# Editing a minibinder for glucose-6-phosphate 1-epimerase

A lone phenylalanine sits among valines and charged side chains on the strands of our target site, with the end of the protein chain nearby. The target is glucose-6-phosphate 1-epimerase from a flowering plant, and its partner is a 71-residue minibinder. All structures and binding effects here are computed, and would take experiments to confirm.

Target sequence: MDYSKADRDQKAAVEVSKDKNGTSQVLLRSPRGASAQVSLHGGQVLSWKTESGEELLFTSSKAIFKPPKAVRGGIPICFPQFGNRGSLEQHGFARNRMWIIDENPPPLYPVDSNGKPHIDLLLKSSEDDLKIWPHNFEFRLRVALAVDGHLTLISRIRNVNCKPFSFSFAYHTYFSVSDISEVRVEGVETLDYLDNLCNRERFTEQGGALTFESEVDRVYLSSSDVAVFDHEKKRTFVIRKDGLPDVVVWNPWEKKSKAITDFGDEEYKQMLCVDGAAIEKPITLKPAEQWTGRLELSVVPSIQ

Starting binder: EETLEELFARFARADEEEEDEVLEEIAEVLHRRYPDYEFNTDILRIFLRRVIRRGISDVDEILEELLEMFR

Modelled complex:
């Protein structure tokens, strides 16, 4: 058995480097040419490209690449807080920290690393984190890129504290779209949602698909797979998730875009956020318990 | 040979492991009947789960909505 060759193939598919600002990053390449780029700042996926090099994630042209500020785009990780619901800064602190490469991660079950390029990152609670959120944790993130180019994020958060703690979580995913007017979201019909534009009042989705004619900021509850159709590009993003009962759908539209300093005023037309999340009911971990949140993103051609 | 009605009924009662097999059978039958369409199984899963949530059982209604989604 040639274990040395398989190990070299995995290392050749995974490249550690620094970006233009000196921040460590990891590039994953599939054998067929798809790629994903992950910053060690925030454990944030900043790029996910098809075999042909087409970028699937949105990053603002006004994004600020200056740690500890999170980049406006890609897939920021919201932990241990989502939004402003709590005592921490918006979306918590995980996206504002430098993560390290986990050289010896615990096994993942079921085992799915056969030939997939991947990287494991680790964030442990620091003394500074404990001053604002006094709960010891270990947060392990795997980012994996399949041969066919689908992207998988697996978060494992373990309570290493002596008391229970609770948290909220989101993969705040910025999809690149042709134009928001050409986009529809499927998979949310009949679900209840909390409308952040209506003081989190609870409604039920009545339409067959969600389309965009104004600002949308909704937390859909008890969701499963979700699809984002882009009619102009004739492609569909498929979002599969496990451990993430909620989906946040967000487009800031014109007015909110102008109020976001690291976001271009017209860029709302080319993005949609669809977040696999655990927000309505915080996750509670007893000592030694672990939560796993899996996100799986793929892109498929739409018909014709 | 299972009909689409029988396959939809099997999907409704399938566990997570059986669901993938049934979806592939449905996609094969649909592709034979509508060869100009491509029935991705992940999208088909989303559609069929919606049908179950809405309680729709009329095969002709299901097919009309399905072809509209995959159009």
């Amino acid at each position: 058995m040639d274990y040395s060759k398989a190990d070299r193939d995995q290392k050749a598919a995974v490249e550690v480097s620094k970006d233009k600002n000196g921040t460590s990053q990891v590039l994953l390449r599939s054998p067929r040419g798809a790629s994903a780029q992950v910053s060690l700042h925030g454990g944030q996926v900043l790029s996910w490209k098809t075999e042909s090099g087409e970028e699937l994630l949105f990053t603002s042209s006004k994004a600020i690449f200056k740690p500890p500020k999170a980049v406006r785009g890609g897939i920021p990780i919201c932990f241990p807080q989502f939004g402003n619901r709590g005592s921490l800064e918006q979306h918590g602190f995980a996206r504002n920290r430098m993560w390290i490469i986990d050289e010896n991660p615990p096994p993942l079950y079921p085992v799915d690393s056969n030939g997939k390029p991947h990287i494991d990152l680790l964030l442990k609670s620091s003394e500074d984190d404990l001053k604002i959120w006094p709960h010891n944790f270990e947060f392990r993130l795997r980012v994996a890129l399949a041969v066919d180019g689908h992207l998988t994020l697996i978060s494992r958060i373990r309570n290493v504290n002596c008391k229970p703690f609770s948290f909220s979580f989101a993969y705040h995913t910025y999809f690149s779209v042709s134009d928001i007017s050409e986009v529809r979201v499927e998979g949310v019909e009949t679900l209840d949602y909390l409308d952040n534009l209506c003081n989190r009042e609870r409604f039920t989705e009545q339409g067959g698909a969600l389309t965009f004619e104004s600002e949308v900021d909704r937390v859909y509850l008890s969701s499963s797979d979700v699809a984002v159709f882009d009619h102009e590009k004739k492609r569909t993003f498929v979002i599969r998730k496990d451990g993430l009962p909620d989906v946040v759908v967000w487009n800031p539209w014109e007015k909110k875009s102008k109020a976001i300093t690291d976001f271009g005023d017209e860029e709302y037309k080319q993005m949609l956020c669809v977040d696999g999340a655990a927000i309505e009911k915080p996750i509670t971990l007893k000592p030694a318990e672990q939560w796993t949140g899996r996100l799986e993103l793929s892109v498929v051609p739409s018909i014709q | 040979e299972e009909t689409l009605e029988e396959l939809f009924a099997r999907f409704a009662r399938a566990d997570e492991e059986e669901e993938d097999e049934v979806l592939e059978e449905i996609a094969e039958v649909l592709h034979r009947r509508y060869p100009d369409y491509e029935f991705n199984t992940d999208i088909l899963r989303i559609f069929l789960r919606r049908v179950i949530r809405r309680g729709i059982s009329d095969v002709d209604e299901i097919l009309e909505e399905l072809l509209e989604m995959f159009r």

Residues numbered up to 71 below are the binder's; higher numbers are the target's. At the start, binder helix 3 lays Ile43 and Ile46 against the strands, with salt bridges around them. A loop precedes this helix, and helix 4 contributes Met69. Each candidate is made from, and compared with, the best so far, called the working design.

## E38N

What is the expected binding outcome of E38N? Probably improved binding. In the binder's loop, Glu38 only grazes target Ile303. Asn38 hydrogen-bonds to the backbone of Pro301, pairs backbones with Ser302 and rests against Gln304. Binder His31 and Asp36 also gain hydrogen bonds to Gln304, and Met69 reaches Phe229. Securing the target's tail seems to outweigh losing the Arg49 salt bridge to Asp225. We keep E38N.

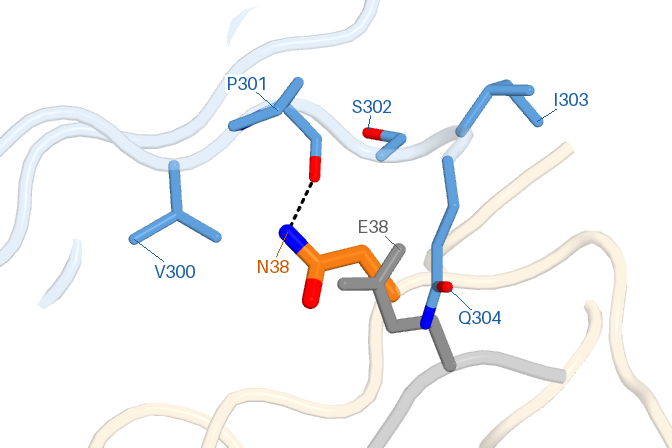
E38N beside target residues Val300 through Gln304, with the old side chain gray, the new one orange and the target blue. Here and below, any dashes link polar atoms that lie close in one sampled model; the text counts only contacts that most of the models share.

## P35V

Tighter or looser binding after P35V? Looser, by prediction. Pro35 merely brushes target Gln304, yet with valine the binder cannot be placed reliably. Proline restricts the backbone, so it may help shape this loop. Pro35 stays.

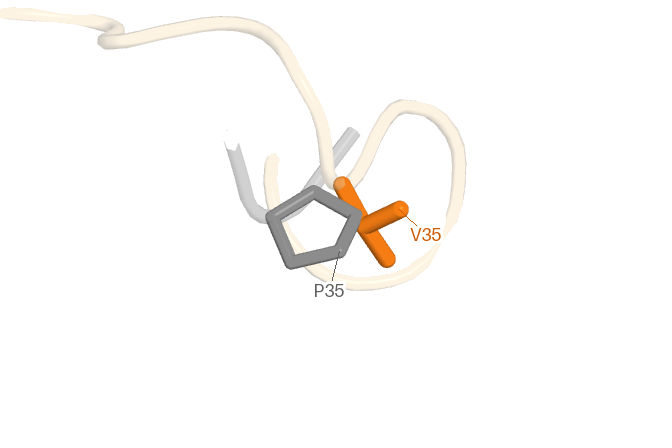
P35V, with no target residue near enough to draw.

## H31N

Which binds more strongly, the H31N candidate or the working design? The working design, by a wide predicted margin. His31, on helix 2, hydrogen-bonds to target Gln304, while Asn31 yields no dependable bound structure. Asparagine can form hydrogen bonds too, so histidine's particular reach and shape may matter. We retain His31.

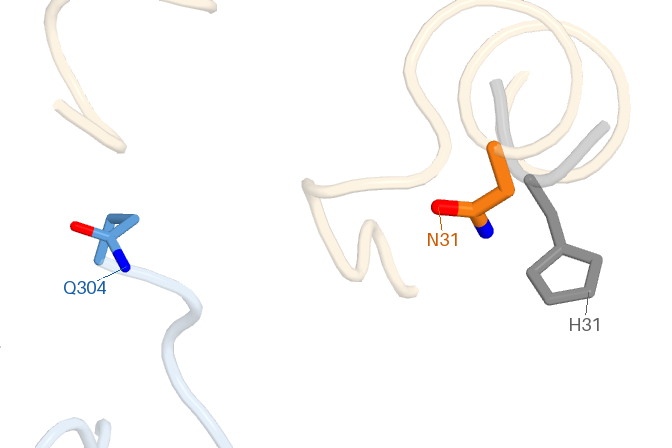
H31N beside target Gln304.

## D20E/Y37I

What is the net effect of D20E/Y37I? A net gain in predicted binding. Position 20, on helix 2, has no lasting target contact before or after. Tyr37 lies against Ile303 and bonds through its backbone to Gln304, whereas Ile37 only skims Ser302 and Gln304. Its neighbor Asn38, however, gains a hydrogen bond to Gln304. The loop may sit better, but neither edit can be credited alone. Both enter the working design.

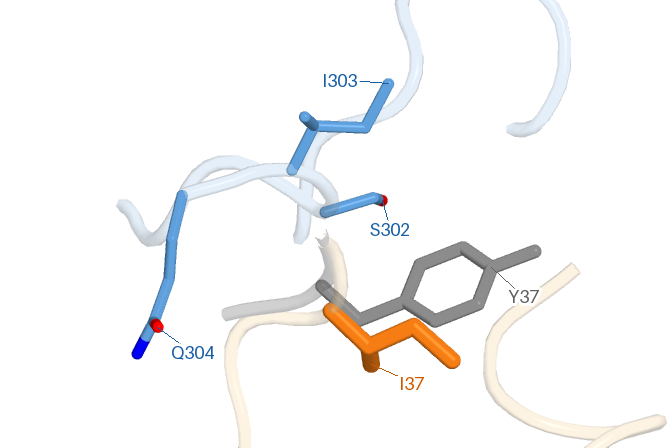
Y37I beside target Ser302, Ile303 and Gln304.

## H31K/P35L

Does H31K/P35L improve binding, or is it a liability? It is a predicted liability. Lys31 loses histidine's hydrogen bond to target Gln304, and Leu35 loses proline's faint touch there. Binder Arg53 and Met69 also shed some packing. The missing bond, a freer loop or both could be responsible, and we keep neither edit.

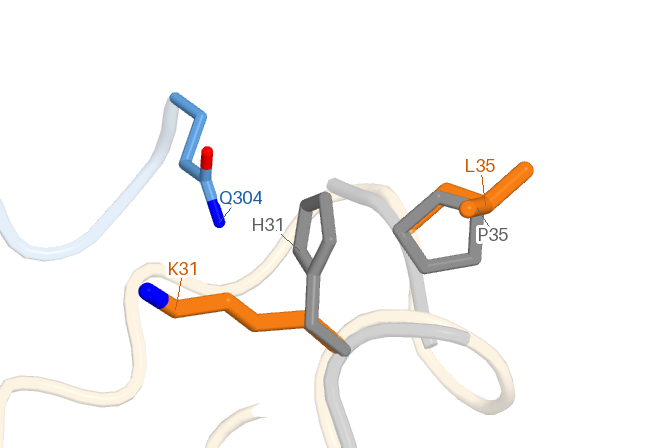
H31K/P35L beside target Gln304.

## F39I

Is F39I expected to increase affinity? No, a decrease is expected. Both side chains at this loop position hardly reach target Gln304, and binder Ile43 even gains contact with Phe229. The contacts do not explain the loss. Phe39 remains.

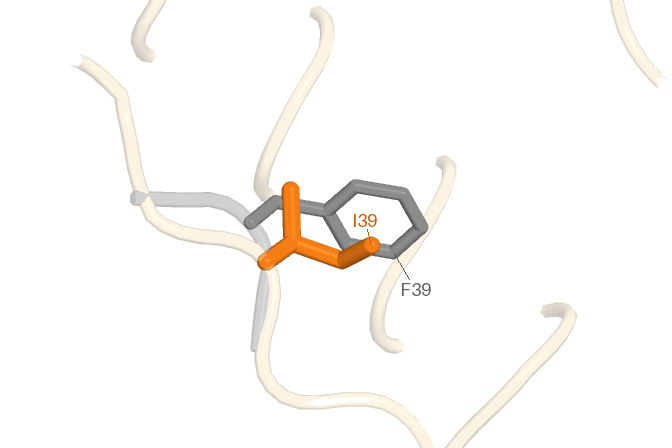
F39I, with no target residue within drawing range.

## R54V

What should we expect from R54V? Probably unchanged binding. On helix 3, Arg54 forms a salt bridge with target Glu189, while Val54 simply leans on that residue. Binder Arg50 gains packing against Gly208, and Phe70 against Ser302. Perhaps these contacts compensate, or the bridge is worth little. The working design keeps Arg54.

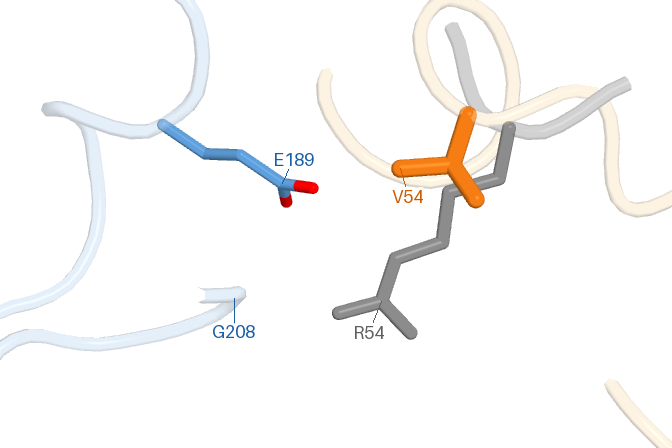
R54V beside target Glu189 and Gly208.

## I37V

Does I37V make binding tighter or looser? Looser, as modelled. Removing one carbon ends this residue's light contact with target Ser302 and Gln304. Hydrogen bonds from binder His31 and Asp36 to Gln304 also vanish, as does the backbone pairing of Asn38 with Ser302. Ile37 may help position its neighbors, and it stays.

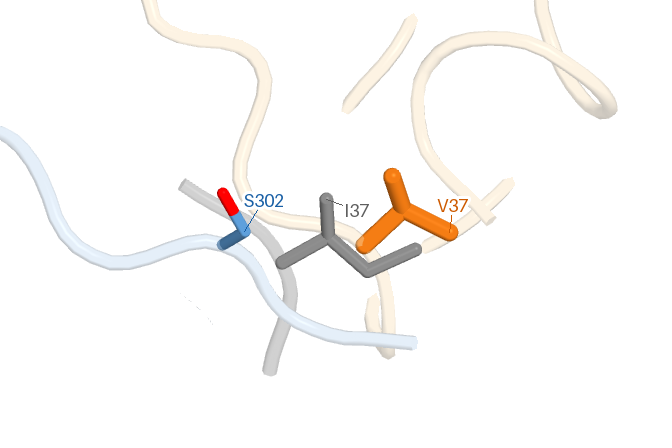
I37V beside target Ser302.

## M69F

Rank M69F against the working design: which binds more strongly? The candidate is predicted to be stronger. On helix 4, both residues bond through their backbone to target Arg184 and press against Glu186 and Phe229. Since the partners are unchanged, the gain may come from fit: a rigid aromatic ring could cover this patch better than flexible methionine. M69F is carried forward.

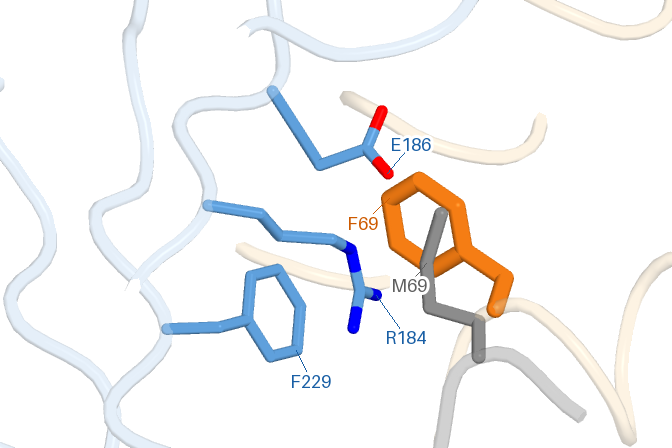
M69F beside target Arg184, Glu186 and Phe229.

## R49Y/F69N

What is the net effect of R49Y/F69N? A large computed loss in binding. Position 49, on helix 3, only grazes target Ser224 either way. Asn69 hydrogen-bonds to Arg184 but gives up the ring's packing against Glu186 and Phe229. Although binder Phe47 picks up those partners, Asp36 and Asn38 lose bonds to the tail's backbone. Removing the ring is a plausible cause, though the pair leaves that unproven. Both edits are dropped.

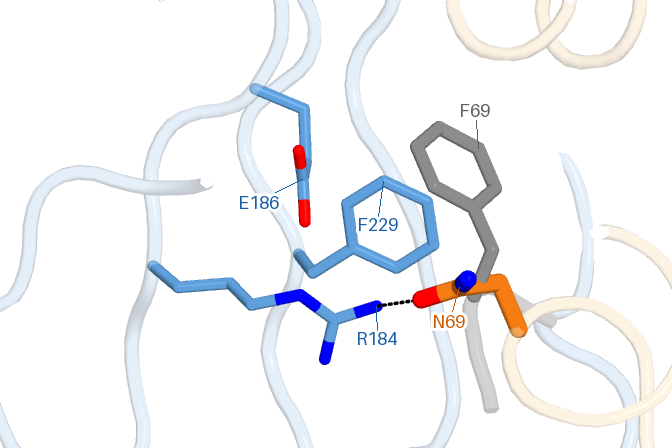
F69N beside target Arg184, Glu186 and Phe229.

## I46V

Is I46V an improvement or a liability? A severe liability, by prediction. Ile46 nestles against target Glu186, Asp225, Val226 and Ala227, and the shorter valine no longer reaches Val226. The binder's loop again loses bonds to the tail's backbone, although Arg49 regains its bridge to Asp225. A small change in fit here may shift the whole binder. We keep Ile46.

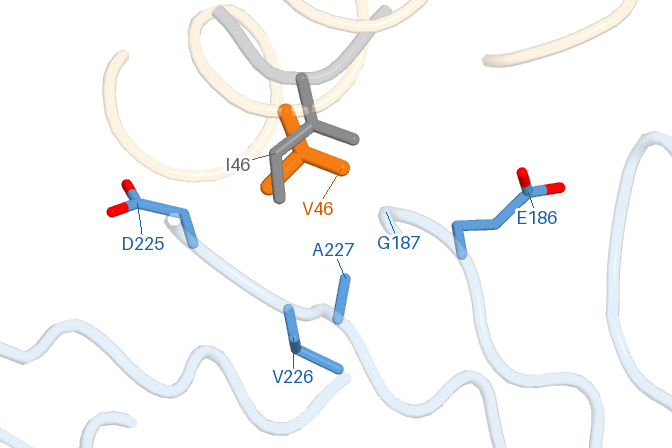
I46V among target Glu186, Gly187, Asp225, Val226 and Ala227.

## I43V/R50V

Should I43V/R50V increase affinity? Yes, an increase is expected. Val43 only brushes target Thr236, Val238 and Val300, where isoleucine packs. Val50 trades arginine's salt bridge with Glu186 for contact with Gly187, and binder Arg45 loses its bridge to Asp225. Meanwhile Arg53 gains a hydrogen bond to the Gly187 backbone and packing against Leu191. The smaller side chains may together let helix 3 settle against this target loop. Both join the working design.

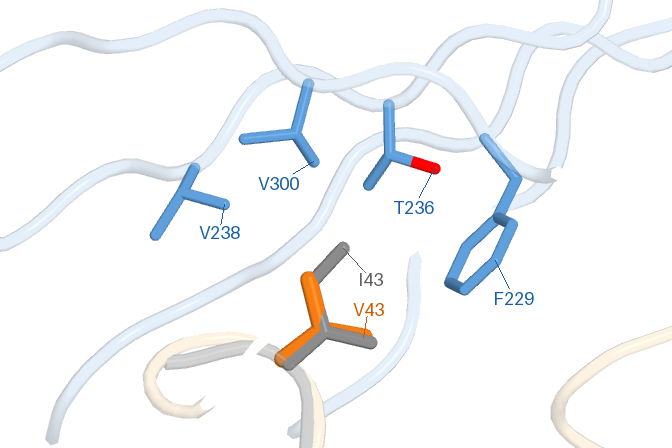
I43V among target Phe229, Thr236, Val238 and Val300.

## R53Q/E68Y

What is the expected outcome of R53Q/E68Y? Probably much weaker binding. Arg53 hydrogen-bonds to target Thr190 and the backbones of Gly187 and Glu189, and lies against Leu191. Gln53 merely skims that loop, and binder Arg54 loses its salt bridge. On helix 4, Tyr68 packs against Arg184, which Glu68 scarcely reaches. The lost arginine network seems the likelier cause, but the edits are not separated. Neither is kept.

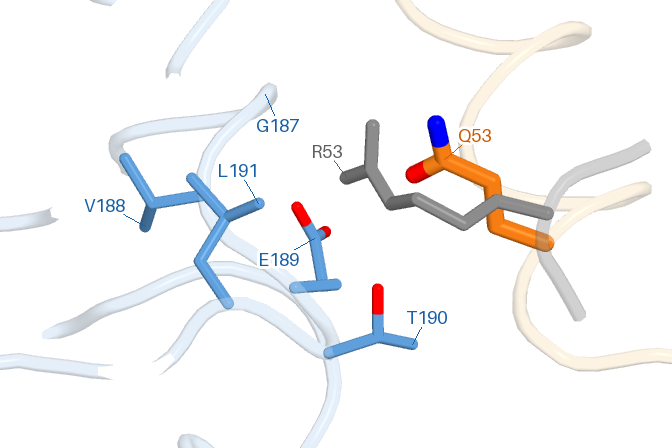
R53Q beside target residues Gly187 through Leu191.

## D36N/F69Y

Tighter or looser after D36N/F69Y? Far looser, as computed. Asn36 preserves the backbone bond to target Gln304, and Tyr69 keeps phenylalanine's contacts with Arg184, Glu186 and Phe229. The contacts therefore offer no explanation. The added hydroxyl might fit poorly, or the lost charge might matter. The working design stands.

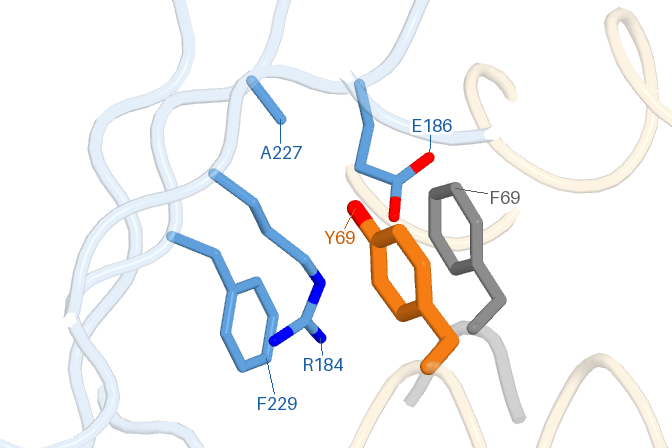
F69Y beside target Arg184, Glu186, Ala227 and Phe229.

## I37A/I46L

Which binds more strongly, I37A/I46L or the working design? The working design is predicted to be far stronger. Ile37 brushes the target's tail and Ile46 sits against Asp225, Val226 and Ala227, but the candidate has no trustworthy bound arrangement to compare. Alanine removes bulk and leucine moves a branch, so either could spoil the fit. Both isoleucines stay.

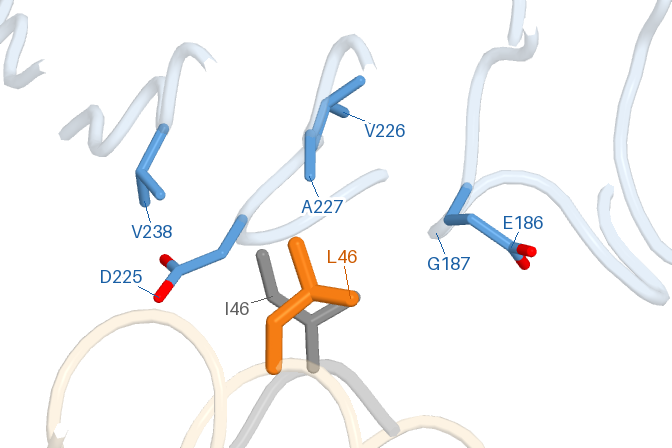
I46L among target Glu186, Gly187, Asp225, Val226, Ala227 and Val238.

## D36G

What net effect does D36G have on binding? Essentially none is predicted. Gly36 makes the same backbone-to-backbone hydrogen bond with target Gln304 as Asp36. That bond needs no side chain, which probably explains the tolerance. We retain Asp36.

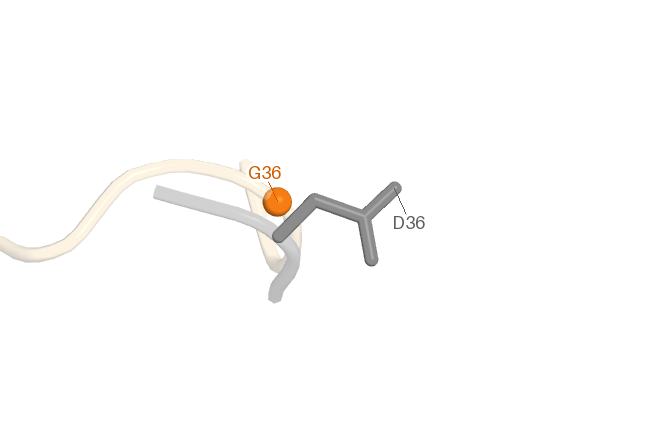
D36G, with no target residue close enough to show.

## What this target wants

The best design overall carries D20E/Y37I/E38N/I43V/R50V/M69F. It is predicted to bind far better than the start, with a confidently modelled interface.

Final binder: EETLEELFARFARADEEEEEEVLEEIAEVLHRRYPDINFNTDVLRIFLRVVIRRGISDVDEILEELLEFFR

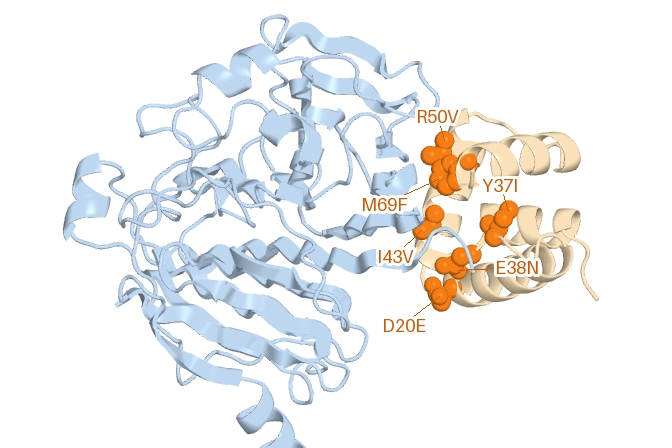
The final complex, with the target pale blue, the binder pale orange and side chains that differ from the start as orange spheres.

Along the target's tail, the predictions favor hydrogen bonds from binder His31 and Asn38 and from the backbone of position 36, where glycine also serves. They prefer keeping Pro35, Ile37 and Phe39, however little these touch the target.

On the strands, they favor isoleucine at 46 against Asp225 through Ala227, and phenylalanine at 69 against Glu186 and Phe229. Binder Asn40 and Asp42 also make contact, but remain untested. Around target Gly187 through Leu191, they favor a long hydrogen-bond donor, Arg53, accompanied by valines at 43 and 50, although that evidence comes from paired edits.

Salt bridges from positions 45, 49, 50 and 54 appear negotiable. What the predictions discourage is shortening Ile37 or Ile46, replacing His31 or Pro35 and, less certainly, giving up Arg53 or placing a polar group at 69.